# Editing a minibinder against a DUF2807 protein

The target was a DUF2807 domain-containing protein from Flavobacteriales.

Target sequence: MKNLFITAFTLLTAQISFAQIEKNVGDYNSLKVYDRIAVELVSSNTNKVEVSGELENEVEVVNKNGDLKIRMNAVNLLQGSKVKVKVYYKNLYDIQASQGSMIFSDDKFKSSILKLSSNEGSSIKLDVNTKKIDAKINSGAELILNGNADALTVNANSGGKFYGKTLDTENATLTTNAGGIIEAKVSESVDAKTRAGGTIDIYGNPRVKNDKKIAGGSINYKS

Starting binder sequence: MKKIEKSLEFLGVKLDLIIEGDRINIDITINPDDKLKADFDINDFDDASDKLMEELKEKLLKKFNPKETLAILELFFAQIFLKYQEYQSMS

This is the structural model for those sequences.
């Protein structure tokens, strides 16, 4: 009788309990993420790291002198997309994404000074309330910022992209090298420079405008 | 000791770049009698390279049209910048 295969949708509800690995690695103020790993930042009164997903046991989390690094072990370098990581932070001042990694947060990120770097096709997306931001975007990576800052410095290089159209800033220094893209909203003063191509789009009709194109590029003031 | 060398030629203009120690050395030859040289501390890259490109632009416009001048400037600065980034990433 050939009817058994029609009724054999076996609901093996394998109770695949997605156990999270919790790592208490001490205090940190700097975060570096590698290997296509996606990291969610969660504001907290405790510093800890939670890892989940198919390869959760293959994630290396190392804190050296307050510098927290998250990467895949050598066997799994290209498979970081198979894990999810939550970083619970008290204070972070330096955040770097490299090697196709992704860093994001649902929280409003509050800091006096914030250094952000996105490299090698990585992405960082944050809502911020800060005084000073120093941002570097390299090698086709992107950085997306919303919220506000008093002072903004951006270097977008080698196809790096900065999307800050909804980041309210007062004073900005914006530089592209070798084909970068910058979108920024500036209300008081902007200093903008393109070197070897690239595009800088400036919103907010700043009162003081200094701009220069060295070896090409476009600098546009938008309404 | 790390060292980067790069040479290229475009539209008859030559670029010779050396980065070693804390120094960047750039030689640009527009023709046998028209050369532009720069030697600067790597920590001064932004200001020194901007000055070099402004000087190069002025010299190139005496021989090339604006489109050609722009093409040479874009190519040469992009190569200088990419080698500078490469050097800074070496450990």
């Amino acid at each position: 009788m050939k009817n058994l295969f029609i009724t054999a949708f076996t609901l093996l509800t394998a109770q695949i309990s997605f156990a999270q690995i919790e790592k208490n690695v001490g205090d940190y103020n700097s975060l570096k993420v590698y290997d296509r790993i996606a990291v969610e930042l969660v504001s907290s009164n405790t510093n800890k790291v939670e890892v989940s997903g198919e390869l959760e046991n293959e994630v290396e989390v190392v804190n050296k002198n307050g510098d927290l690094k998250i990467r895949m072990n050598a066997v799994n370098l290209l498979q970081g997309s198979k894990v999810k990581v939550k970083v619970y932070y008290k204070n972070l001042y330096d955040i770097q994404a490299s090697q196709g990694s992704m860093i994001f947060s649902d929280d409003k990120f509050k800091s006096s000074i914030l250094k952000l770097s996105s490299n090698e096709g990585s992405s960082i997306k944050l809502d911020v309330n800060t005084k000073k931001i120093d941002a570097k975007i390299n090698s086709g990576a992107e950085l997306i910022l919303n919220g506000n800052a008093d002072a903004l410095t951006v270097n977008a290089n080698s196809g790096g992209k900065f999307y800050g159209k909804t980041l309210d800033t007062e004073n900005a220094t914006l530089t592209t090298n070798a084909g970068g893209i910058i979108e920024a909203k500036v209300s008081e003063s902007v200093d903008a420079k393109t070197r070897a191509g690239g595009t800088i789009d400036i919103y907010g009709n700043p009162r003081v405008k200094n701009d220069k194109k060295i070896a090409g590029g476009s600098i546009n003031y938008k309404s | 000791m790390k060292k980067i060398e790069k040479s290229l030629e475009f539209l008859g203009v030559k670029l010779d770049l050396i980065i070693e120690g804390d120094r960047i050395n750039i030689d640009i030859t527009i023709n046998p009698d028209d050369k532009l040289k720069a030697d600067f501390d790597i920590n001064d890259f932004d200001d020194a390279s901007d000055k070099l490109m402004e000087e190069l632009k002025e010299k190139l416009l005496k021989k090339f049209n604006p489109k050609e001048t722009l093409a040479i400037l874009e190519l040469f600065f992009a190569q200088i910048f990419l080698k500078y980034q490469e050097y800074q990433s070496m450990s």

All structures here were modelled rather than measured, so every effect on binding is a prediction.

## Ala78 to Gly

With Ala78 to Gly, in its second helix, the binder was predicted to grip the target worse. Alanine had grazed target Ala196, whereas glycine grazed target Ser158 and Ala178. The binder shifted, gaining contacts through Met53 and Glu54 but losing others, including the Glu54 salt bridge to target Lys212. That trade may have been unfavorable, and the starting binder remained the best design so far.

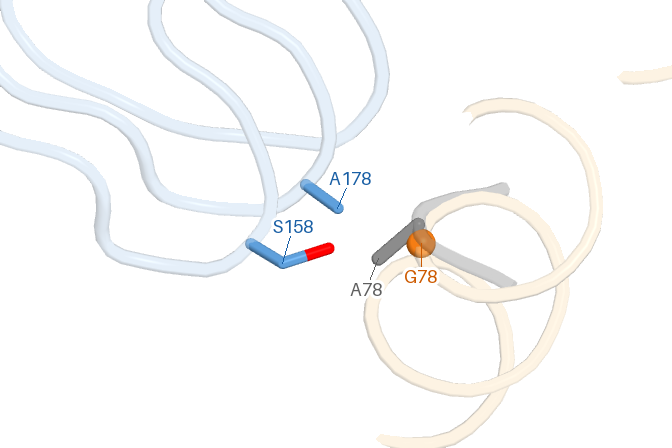
Ala78 to Gly near target Ser158 and Ala178, with the old binder laid onto the new pose, the old side chain gray, the new one orange and target residues blue. Each close-up shows one of several predicted models, with close polar atoms joined by dashes; a bond that most other predictions lack is treated as absent in the text.

## Leu70 to Met and Ala78 to Gly

After Leu70 to Met and Ala78 to Gly, the modelled interaction was about as strong as before. In a shifted pose, the second helix set Met70 against target Ala196, where leucine had met Ala215, and the Gly78 backbone hydrogen-bonded to target Ser158. Methionine seemed to offset the cost of glycine, but neither edit was kept.

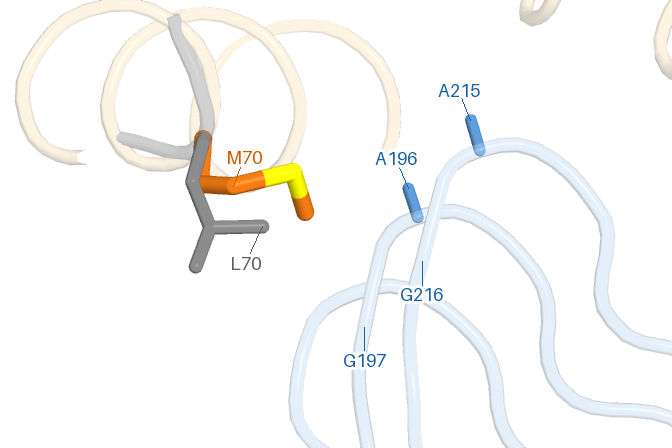
Leu70 to Met near target Ala196, Gly197, Ala215 and Gly216, with the old binder laid onto the new pose.

## Glu74 to Gln

The Glu74 to Gln variant kept roughly the same predicted affinity. Glutamate, in the second helix, had rested on target Ala215. Glutamine lay against target Ala178 and Ala196 and hydrogen-bonded to the Ala196 backbone, a natural role for a neutral amide. However, the binder moved and lost its salt bridge to target Lys212, perhaps cancelling the benefit. The edit was not retained.

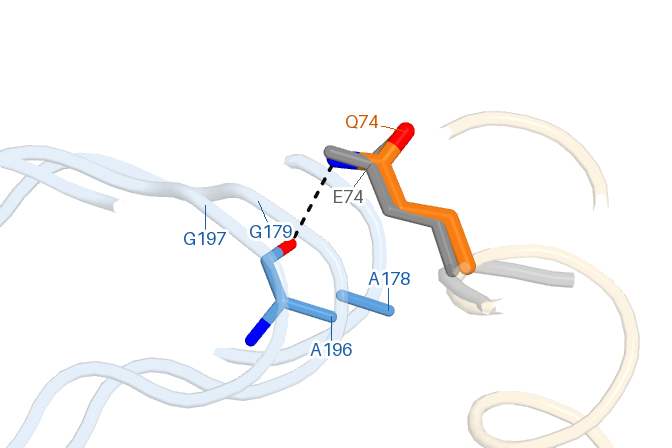
Glu74 to Gln near target Ala178, Gly179, Ala196 and Gly197, with the old binder laid onto the new pose.

## Asp33 to Lys and Glu74 to Gln

With Asp33 to Lys and Glu74 to Gln, the binder was expected to hold the target about as well as the starting design. Gln74 repeated its new contacts, while binder position 33, in a loop, made no lasting contact with either charge. The starting binder stayed in place.

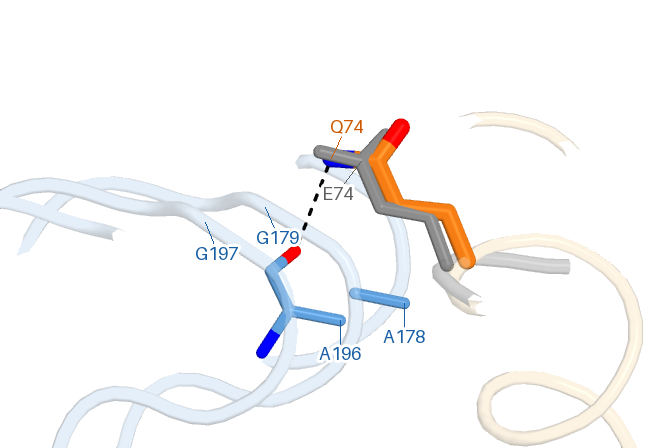
Glu74 to Gln beside target Ala178, Gly179, Ala196 and Gly197, with the old binder laid onto the new pose.

## Met53 to Ile and Glu74 to Gln

Due to Met53 to Ile and Glu74 to Gln, the predicted interaction was reinforced. Methionine, in the first helix, had lain against target Ile214; isoleucine covered both Ile214 and Arg195. Gln74 again bonded to the target backbone, and binder Lys57 reached target Ala215.

Glutamine alone had been neutral, so isoleucine made the difference here. Met53 had also reached Arg195 in shifted poses, which suggested that the advantage lay in the fit of a stiffer, branched side chain. This became the best design so far, and both edits were carried forward.

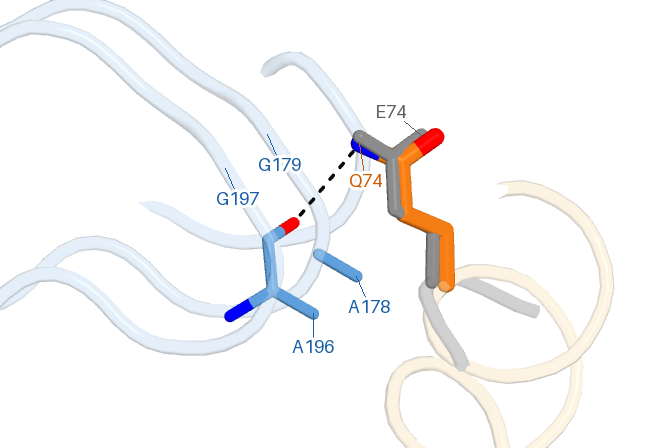
Glu74 to Gln among target Ala178, Gly179, Ala196 and Gly197, with the old binder laid onto the new pose.

## Gln74 to Arg

The Gln74 to Arg variant lost much of its predicted affinity. Glutamine had fitted against target Ala178 and Ala196, but with arginine the binder could not be placed reliably. A long, positively charged side chain was probably hard to accommodate against these small loop residues. Gln74 stayed.

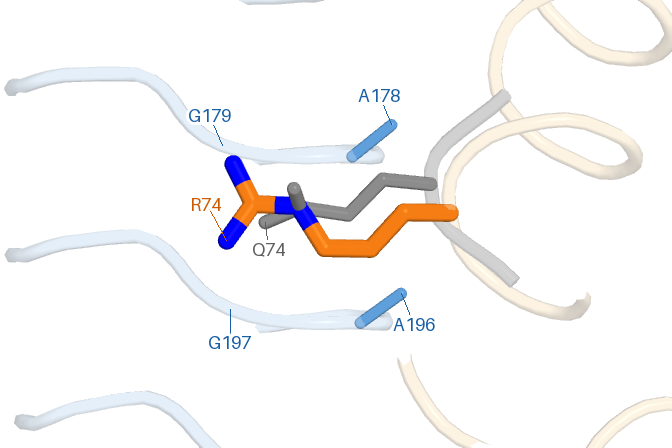
Gln74 to Arg, with target Ala178, Gly179, Ala196 and Gly197.

## Asp50 to Asn and Gln74 to Asn

With Asp50 to Asn and Gln74 to Asn, the modelled grip was far worse, and no dependable binding arrangement emerged. Asp50, in the first helix, had formed salt bridges with target Lys193 and Arg195, which neutral asparagine could not replace. Asn74 may also have been too short to reach the target's Ala196 backbone. Either could have been responsible, and both were discarded.

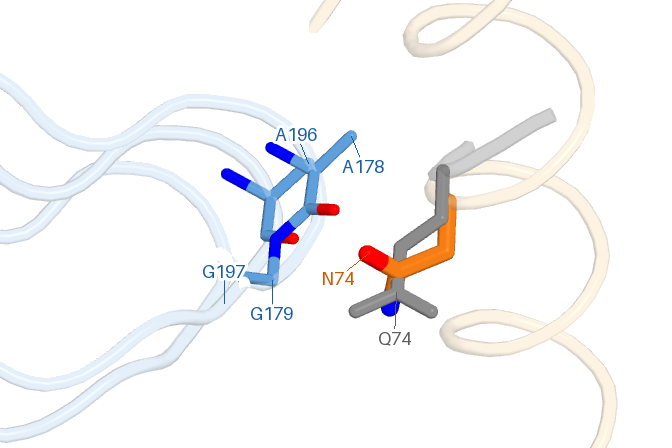
Gln74 to Asn, with target Ala178, Gly179, Ala196 and Gly197.

## Ile53 to Val and Leu73 to Phe

Due to Ile53 to Val and Leu73 to Phe, the computed interaction was badly undermined. The shorter valine still touched target Ile214 but no longer Arg195. In the second helix, phenylalanine pressed on target Ala215, which leucine had only brushed, and binder Lys57 lost its contact there. Thinner packing, added bulk or both may have outweighed a new salt bridge from binder Asp46 to target Lys193. Neither edit was kept.

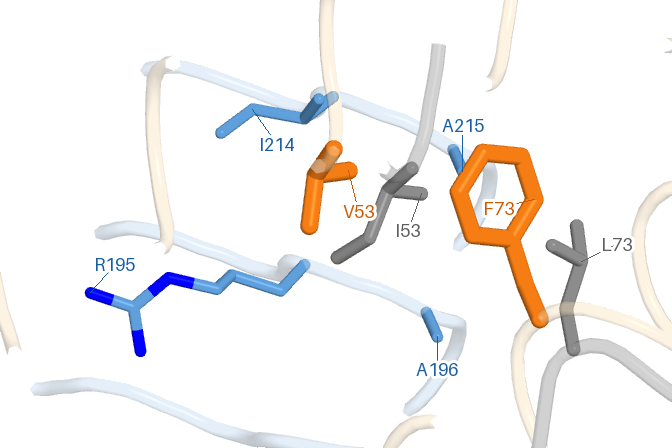
Ile53 to Val and Leu73 to Phe, with target Arg195, Ala196, Ile214 and Ala215.

## Ile53 to Glu

The Ile53 to Glu variant suffered a large loss of predicted affinity, and its placement became uncertain. An acid near target Arg195 might look attractive, but isoleucine had covered that residue and the hydrophobic Ile214. The site apparently needed nonpolar packing more than another charge, so Ile53 stayed.

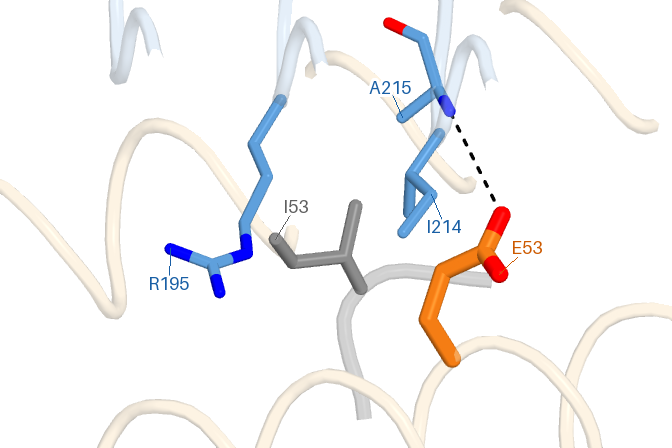
Ile53 to Glu, with target Arg195, Ile214 and Ala215.

## Ala78 to Gly, alongside Ile53 and Gln74

With Ala78 to Gly, the binder was now predicted to grip the target better. Both residues only skimmed target Ser158 and Ala178, but binder Glu54 gained a hydrogen bond to the target's Ala215 backbone. That bond had also appeared when this edit hurt, so it could not be the whole explanation. Perhaps removing the methyl paid off only once Ile53 and Gln74 had repositioned the binder. Gly78 joined the best design so far.

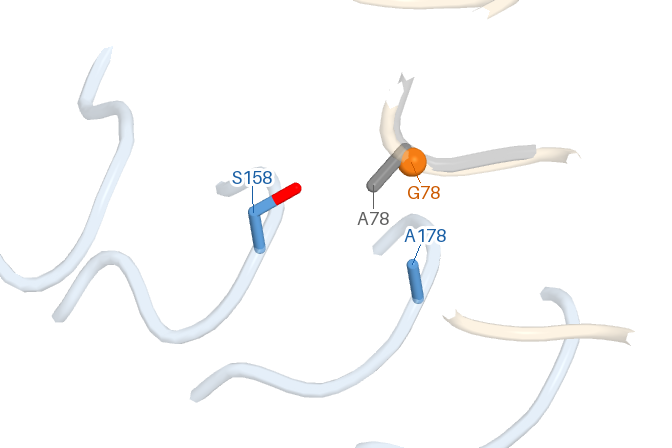
Ala78 to Gly, with target Ser158 and Ala178.

## Lys14 to Pro, Glu20 to Asp, Asn65 to Ser and Gly78 to Ala

Due to Lys14 to Pro, Glu20 to Asp, Asn65 to Ser and Gly78 to Ala, the predicted interaction was weakened. Binder positions 14 and 20, in a strand, and 65, in a loop, had no persistent target contacts before or after, and position 78 still only grazed the target. The contacts offered no explanation, although restoring alanine undid the previous edit and proline can disrupt a strand. The set was dropped.

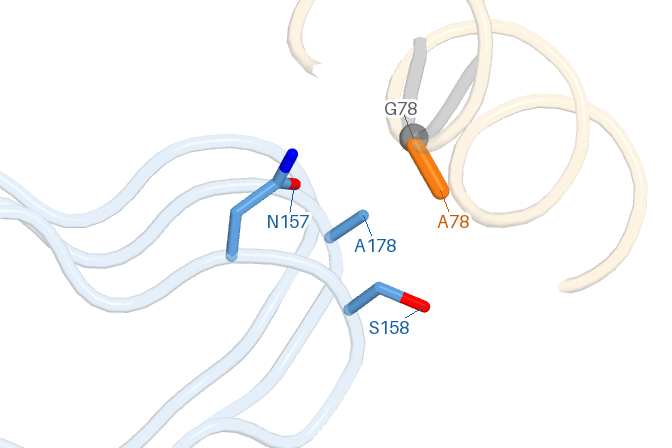
Gly78 to Ala, with target Asn157, Ser158 and Ala178.

## Leu70 to Met and Phe81 to Tyr

The variant with Leu70 to Met and Phe81 to Tyr essentially kept its predicted affinity. Methionine sat on target Ala196, as leucine now did. Further along the second helix, tyrosine lay against target Asn177 and Arg195 just as phenylalanine had, its hydroxyl finding no target partner. The best design so far was unchanged.

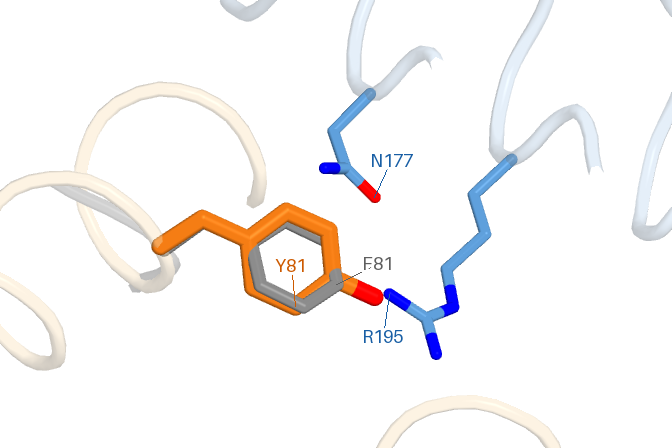
Phe81 to Tyr, with target Asn177 and Arg195.

## Phe45 to Tyr, Ser49 to Ile, Leu70 to Met and Phe81 to Tyr

With Phe45 to Tyr, Ser49 to Ile, Leu70 to Met and Phe81 to Tyr, the modelled grip was far better. In the first helix, Phe45 and Ser49 had made no steady contact; now Ile49 leaned on target Arg195 and Tyr45 brushed it. Met70 stayed on target Ala196. Tyr81 left Arg195, lay across target Asn155, Asn157 and Asn177, and hydrogen-bonded to Asn155.

Since Met70 and Tyr81 together had been neutral, the gain required one or both first-helix edits. Plausibly, Ile49 took over packing against the arginine, freeing the tyrosine for the asparagines. All four edits were carried forward.

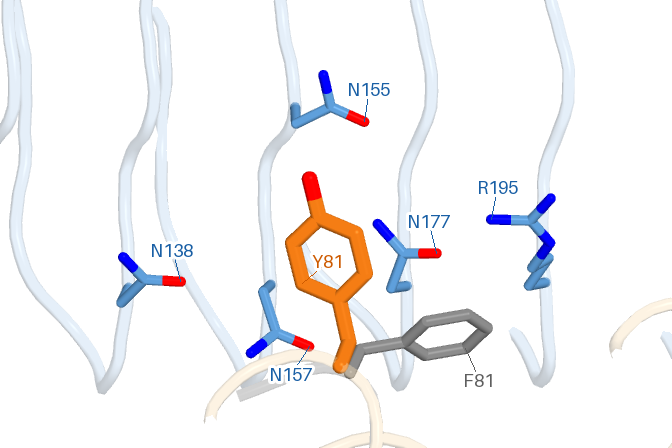
Phe81 to Tyr, with target Asn138, Asn155, Asn157, Asn177 and Arg195.

## Asp46 to Gly, Asp50 to Pro, Tyr81 to Asn and Gln85 to Met

Due to Asp46 to Gly, Asp50 to Pro, Tyr81 to Asn and Gln85 to Met, the predicted interaction was severely undermined, leaving no trustworthy model of the complex. The edits removed the acids paired with target Lys193 and Arg195, the ring covering the target's asparagines, and the second-helix amide bonded to target Asn138. Glycine and proline may also have destabilized the first helix. No single edit could be blamed, and none was kept.

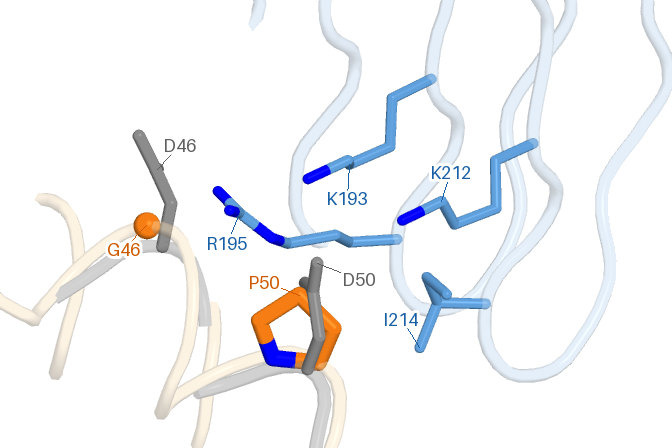
Asp50 to Pro and Asp46 to Gly near target Lys193, Arg195, Lys212 and Ile214, with the variant laid onto the earlier design's pose.

## Gly78 to Ser and Gln85 to Phe

The variant with Gly78 to Ser and Gln85 to Phe lost predicted affinity. Serine preserved the backbone hydrogen bond that glycine by then made to target Asn157. Phenylalanine still touched target Lys136 but could not replace glutamine's bond to Asn138, and binder Glu54 lost its bond to target Ala215. Those losses probably contributed, and both edits were set aside.

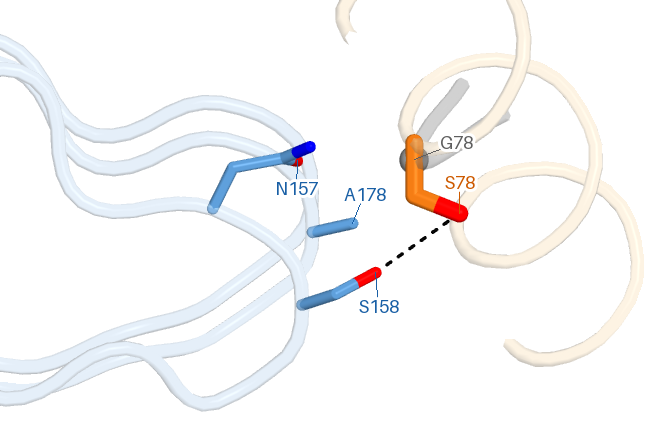
Gly78 to Ser, with target Asn157, Ser158 and Ala178.

## Tyr81 to Asn and Gln85 to Thr

With Tyr81 to Asn and Gln85 to Thr, the binder was expected to grip the target worse. Asn81 still touched target Asn157 and Asn177 but lost Asn155, while Thr85 kept target Lys136 but lost the bond to Asn138. Both replacements were polar, yet seemed too short to reach those partners. Neither was adopted.

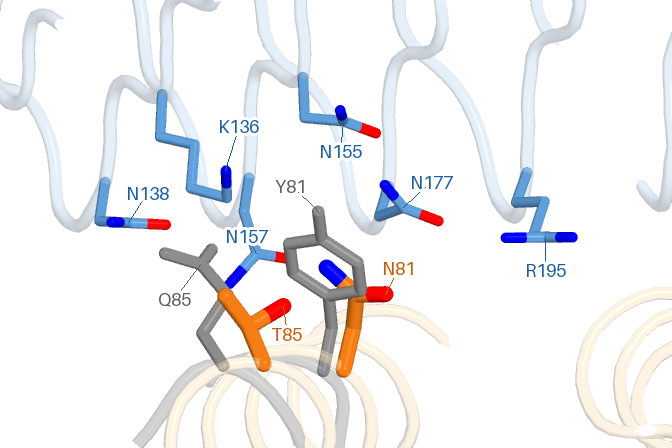
Tyr81 to Asn and Gln85 to Thr, with target Lys136, Asn138, Asn155, Asn157, Asn177 and Arg195.

## What the target wants from a binder

The best design overall carried Tyr45, Ile49, Ile53, Met70, Gln74, Gly78 and Tyr81. Its predicted binding was far better than the starting binder's, and its interface was modelled with confidence.

Final binder sequence: MKKIEKSLEFLGVKLDLIIEGDRINIDITINPDDKLKADFDINDYDDAIDKLIEELKEKLLKKFNPKETMAILQLFFGQIYLKYQEYQSMS

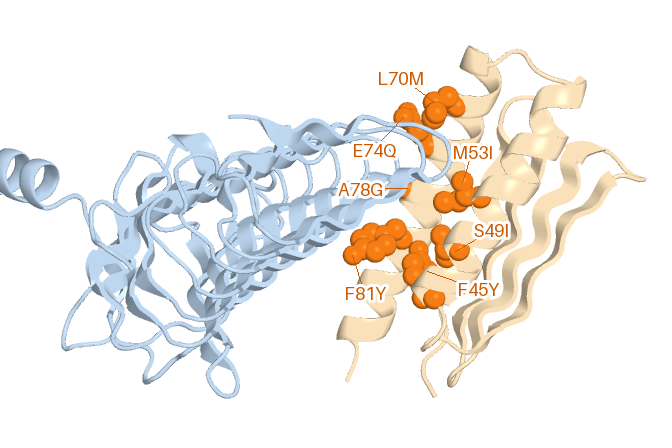
The whole final complex, with the target pale blue, the binder pale orange and side chains that differ from the start as orange spheres.

On the binder's first helix, the predictions favored acids at 46 and 50 facing the target's basic Lys193 and Arg195, together with nonpolar packing from Ile49 on Arg195 and Ile53 on Arg195 and Ile214. On the second, they favored Gln74 against the target's Ala196 backbone, Tyr81 across its asparagines and Gln85 reaching Asn138. Gly78 helped only after Ile53 and Gln74 were in place, and position 70 accepted leucine or methionine.

The predictions argued most directly against glutamate at binder position 53 and arginine at 74. With less certainty, because those edits came in groups, they also disfavored removing the first-helix acids, adding bulk at 73, shortening the side chains at 53, 74 or 81, and giving up the amide at 85.